# Nanobody design against a bacterial SGNH hydrolase-type esterase domain-containing protein

Target sequence: MKTIICYGDSNTWGYNPVSKERHEYNSRWTTVLQRELGNDYLVIPEGLNGRTTVWEDPIELHKNGASYLPPCLESHKPVDLVVIMLGTNDLKQRFSLPEVDIAAGAGVLVDIVKKVISAREAQLLKF

Starting nanobody (both chains numbered sequentially): DVQLQASGGGSVQAGGSLRLSCVASQNLSNFQLMGWYRQVPGSQRERVALILQQWPDYAGSVEGRFTISRDNAKNSIYLQMNNLKPEDSAVYYCRAYSSPHYWGQGTQVTVSS

All structures and effects here came from computation, and none was measured in an experiment.

## CDR1 and CDR2

The first step was S29N in the binder's CDR1. The starting design could not be placed reliably on the target, so S29 had no known partners. The predicted binding outlook was neutral. The variant's placement was just as uncertain, and the start remained the parent sequence.

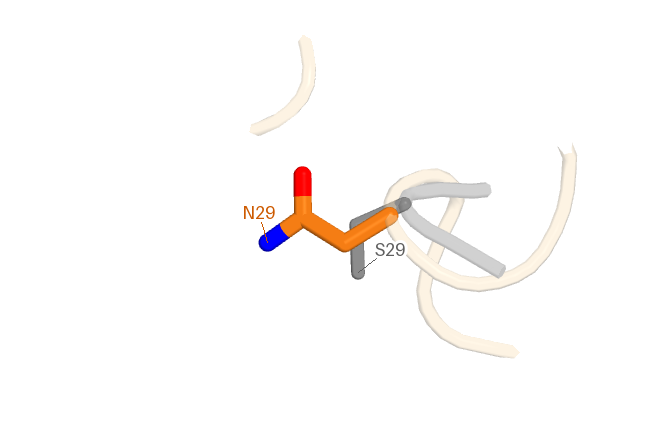
The S29N site, with no target residue near enough to draw; close-ups show old side chains in gray, new ones in orange and target residues in blue. Each close-up shows one of several predicted models, with close polar atoms joined by dashes; only those that persist from model to model count as bonds in the text.

Next came D57N in CDR2, where D57 likewise had no assignable contacts. Of the two designs, the variant was the better predicted binder, and it became the parent sequence. A defined complex emerged, with N57 against target L37. Removing a negative charge beside a hydrophobic side chain may have made that approach easier.

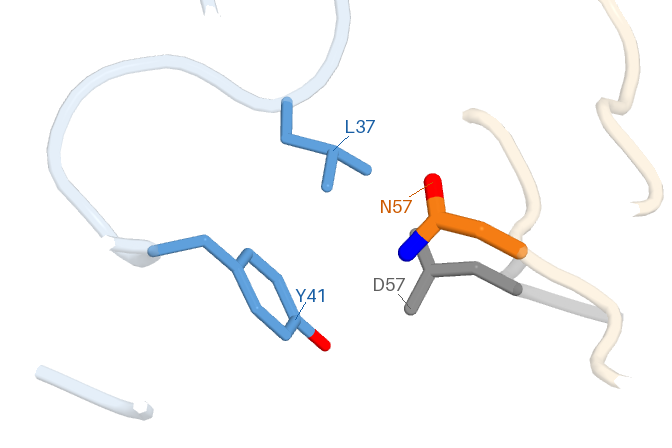
D57N with target L37 and Y41.

## CDR2 and the target's hydrophobic strands

L52F changed a binder leucine that rested on target W29 and V83. Predicted affinity fell sharply as a result. The model no longer settled on a binding position, perhaps because a rigid ring did not fit the space leucine had filled.

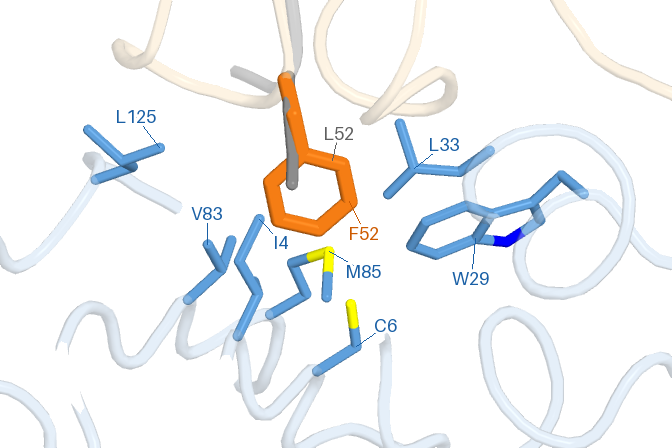
L52F laid onto the earlier design's pose, near target W29, L33 and V83.

W55M replaced a CDR2 tryptophan that lay across target I4, L37, Y41, L81 and L125. This variant was expected to bind far more weakly than the parent sequence, and it had no dependable placement. Methionine is hydrophobic too, but probably too slender to cover such a broad patch.

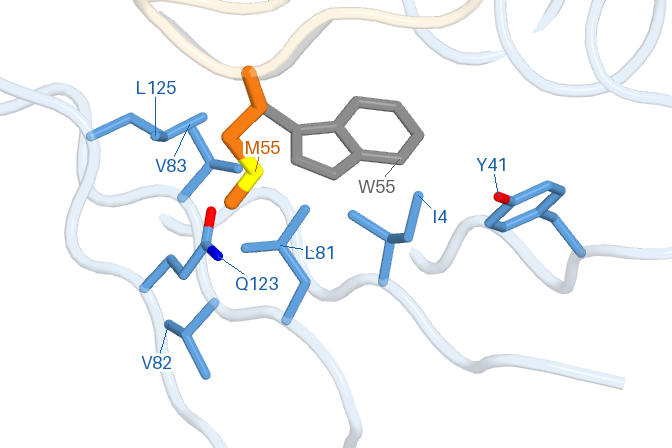
W55M laid onto the earlier design's pose, near target I4, Y41, L81 and L125.

L52Y returned to the leucine touching target W29 and V83. When it was modeled, the complex was greatly destabilized and lost its defined arrangement. Tyrosine likely shared phenylalanine's bulk problem while bringing a hydroxyl into nonpolar surroundings.

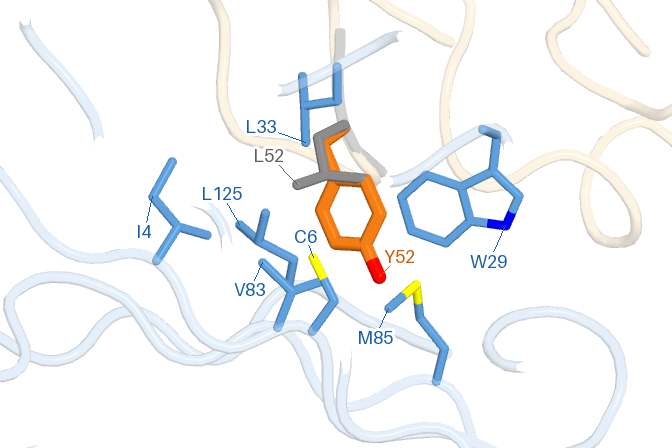
L52Y laid onto the earlier design's pose, near target W29, V83 and M85.

L52V put a smaller side chain at the same contact with target W29 and V83. The computed verdict was a large loss, again without a trustworthy complex. Valine is shorter and branches nearer the backbone, so together the three replacements suggested a need for leucine's particular reach and shape.

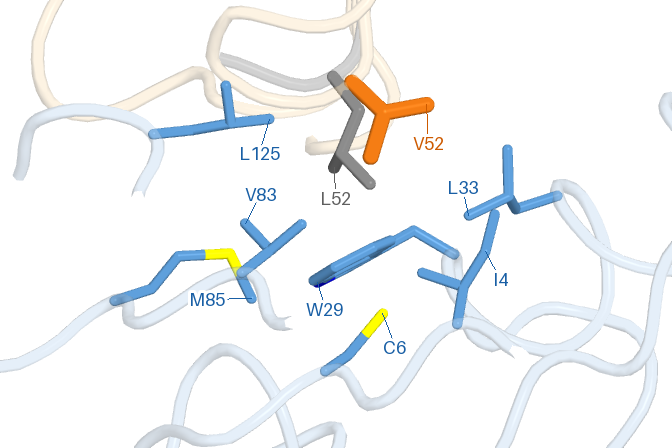
L52V laid onto the earlier design's pose, near target W29 and V83.

W55D swapped the tryptophan covering target I4, L37, Y41, L81 and L125 for a small acid. The predicted outlook was strongly negative, and the binder's position became uncertain. Aspartate offers little nonpolar surface and would be costly to bury there. None of the replacements at 52 or 55 was kept.

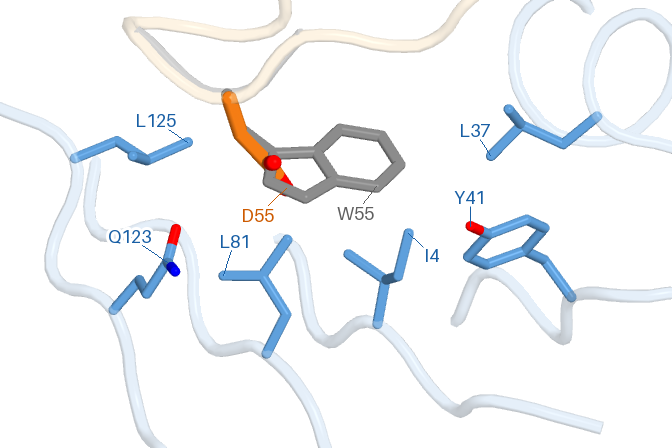
W55D laid onto the earlier design's pose, near target I4, L37, Y41 and L81.

## The target helix and its neighbors

L33F changed the binder's L33 in CDR1, which touched target W29 and the target's own L33. The variant was by far the better predicted binder and became the parent sequence. F33 kept both partners and added target V32. Elsewhere, binder L50 moved from target E36 to target L33 and L37, while binder R95 gained a salt bridge to E36. The larger ring seemed to seat the binder better along the helix, pairing nonpolar groups with each other and the acid with a base.

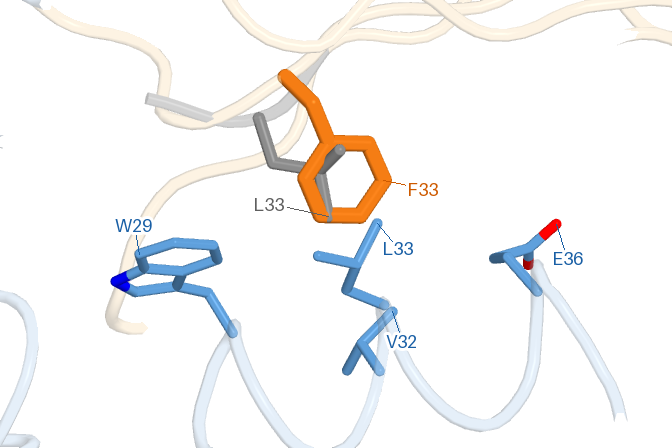
L33F with target W29, V32, L33 and E36.

The next step combined L50V in CDR2 with Y97F in CDR3. L50 had leaned on target L33 and L37, while Y97 had touched target V32 and E36 and hydrogen-bonded to E36. Predicted affinity dropped steeply, and the pair was discarded. V50 made no lasting target contact, and F97 kept its packing but lacked the hydroxyl for the hydrogen bond. Either loss, or both, could have been responsible.

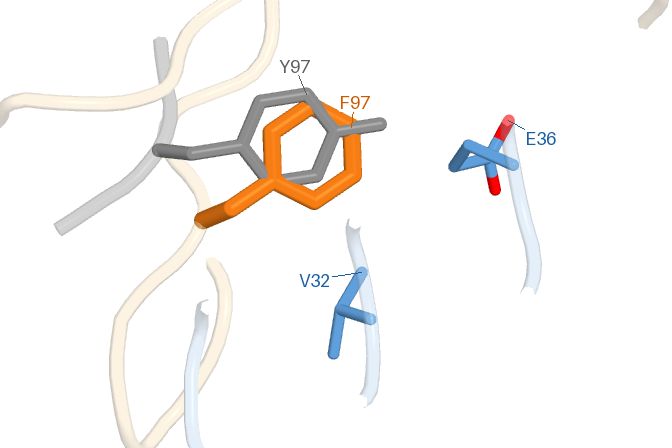
Y97F with target V32 and E36.

W55F tried another aromatic in place of the tryptophan, which now met target I4, L37, Y41 and L81. It was expected to bind more weakly than the parent sequence and was not kept. F55 held Y41 and L81 but lost I4 and L37, suggesting that a single ring could not span the patch.

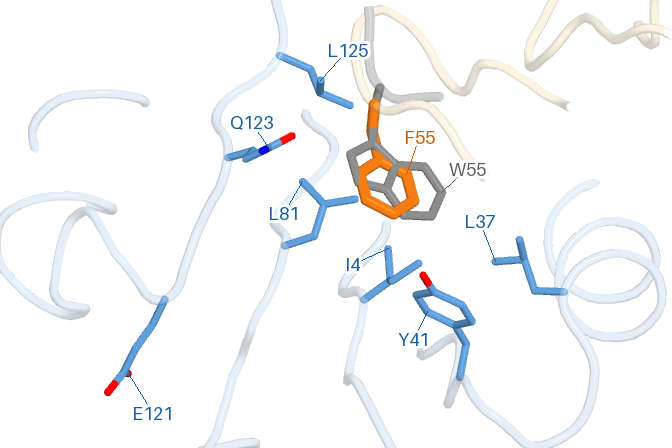
W55F with target I4, L37, Y41 and L81.

## Loop positions at the rim

P100L replaced a CDR3 proline that had no persistent contact with the target. The modeled complex was essentially unaffected, so proline stayed. Leucine found no steady partner either, which probably left its hydrophobic surface with nothing to contribute.

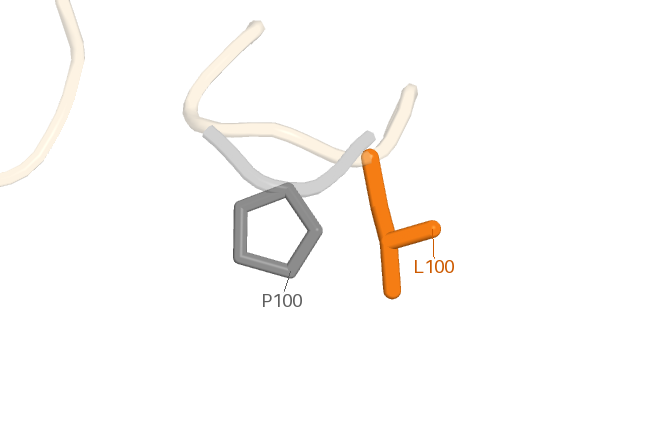
P100L with the old binder laid onto the new pose and no target residue near enough to draw.

S29A removed the hydroxyl from a CDR1 serine that also lacked a steady partner. The computed verdict was neutral, and serine stayed. A29 did not engage the target either, consistent with a peripheral position.

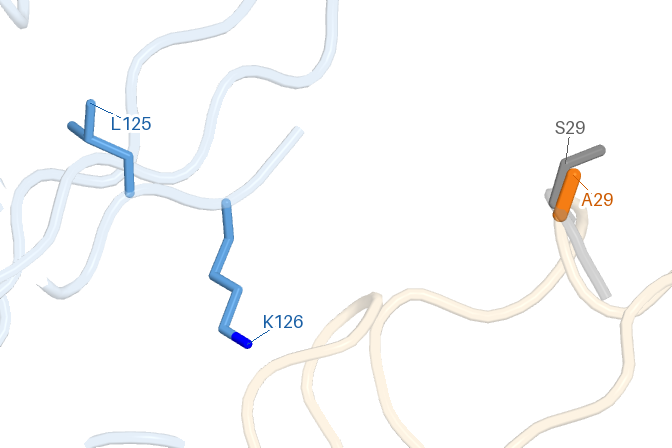
S29A with target L125 and K126.

## CDR1 and CDR2 around target W29, V83 and L37

Q32N in CDR1 came together with Q53I in CDR2. Q32 had rested on target W29, while Q53 had touched target V83 and hydrogen-bonded to the backbone of target I84. The predicted outlook was positive, and both replacements entered the parent sequence.

N32 kept W29 and added a hydrogen bond to target N11. I53 gave up the backbone bond but lay against target V83, M85, Q123, L124 and L125. The shorter amide may have been better placed for bonding, and isoleucine plausibly suited that mostly nonpolar surface. Neither was tested alone, so the credit could not be divided.

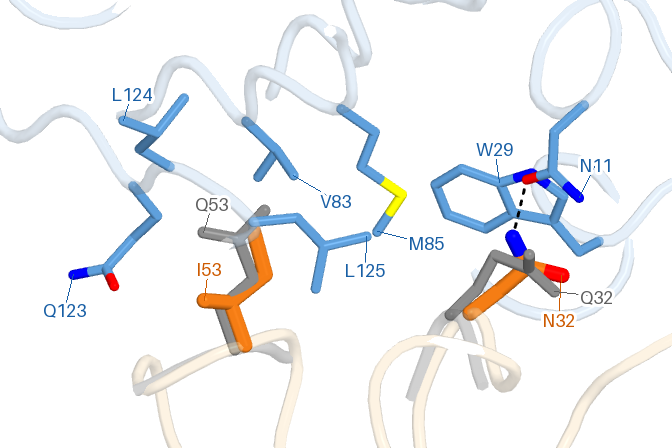
Q53I and Q32N with target N11, W29, V83, M85, Q123, L124 and L125.

L50A and N57Y changed two CDR2 residues at once. L50 had contacted target L33 and L37, and N57 had touched L37 and hydrogen-bonded to target Y41. Of the two designs, the parent sequence was much the better predicted binder, and it stayed. The variant could not be placed reliably. Alanine may have left a gap, or tyrosine may have crowded the site. Both steps that shortened L50 fared badly, but each included a second replacement.

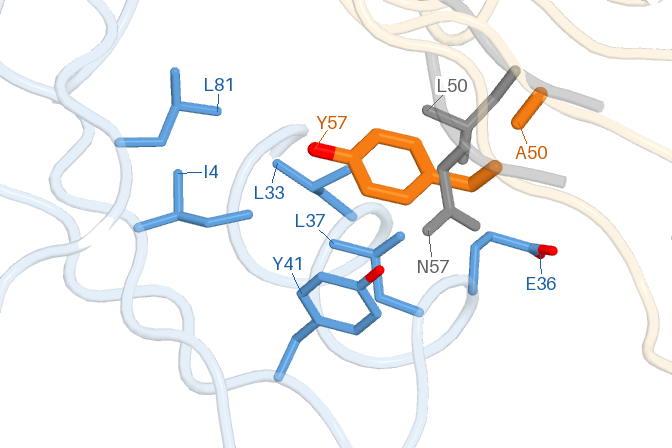
N57Y and L50A with target L33, E36, L37 and Y41.

## The edges of CDR1 and CDR3

S29N was then paired with S99N in CDR3. S29 now grazed target L125, and S99 hydrogen-bonded to target H23. Predicted affinity held about level, so the parent sequence was unchanged. N29 reached target F127, and N99 both bonded to and lay against H23, while binder R47 lost its packing against target E36. These shifts may have been minor or may have canceled out.

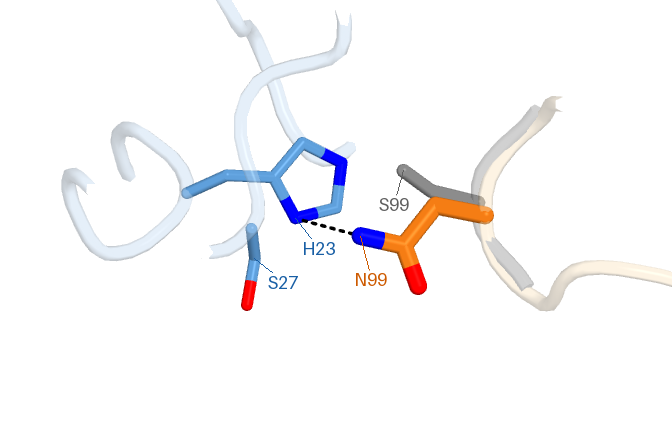
S99N with target H23 and S27.

S99N was also tried alone, replacing the serine bonded to target H23. It was expected to bind about as tightly as the parent sequence and was not adopted. N99 rested against H23 and hydrogen-bonded to the backbone of target S27 instead, apparently an even trade.

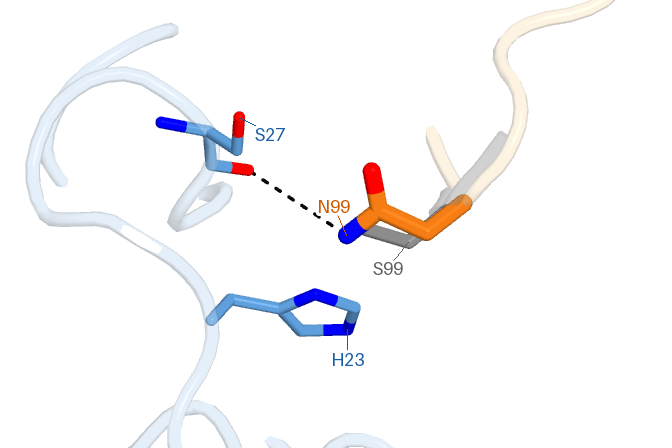
S99N on its own, with target H23 and S27.

## The whole interface

The best design carried Q32N, L33F, Q53I and D57N. It had a confidently modeled interface and was predicted to bind far better than the start.

Final sequence: DVQLQASGGGSVQAGGSLRLSCVASQNLSNFNFMGWYRQVPGSQRERVALILIQWPNYAGSVEGRFTISRDNAKNSIYLQMNNLKPEDSAVYYCRAYSSPHYWGQGTQVTVSS

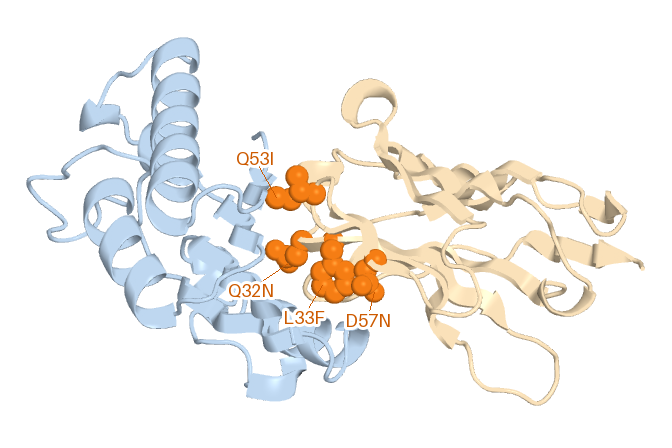
The final complex, with the target in pale blue, the binder in pale orange and the side chains that differ from the start as orange spheres.

The predictions favored close-fitting hydrophobic side chains at the center. That meant binder F33 against target W29, V32 and L33, binder L52 against W29 and V83, and the broad ring of binder W55 across I4, L37, Y41 and L81. Binder L50 on target L33 and L37, and binder I53 on the surface around target V83, also looked useful, though that evidence came from paired replacements.

Around this core, the models favored small neutral amides, with binder N57 bonding to target Y41 and, less certainly, binder N32 to target N11. Target E36 was met by hydrogen bonds from binder Y37 and Y97 and salt bridges from binder R47 and R95. Binder positions 29, 99 and 100 tolerated the replacements tried without benefiting from them.

The predictions argued against aromatics or valine at binder position 52, anything smaller than tryptophan at 55, and an acid at 57. More tentatively, they argued against shortening L50, removing the Y97 hydroxyl or placing a bulky ring at 57.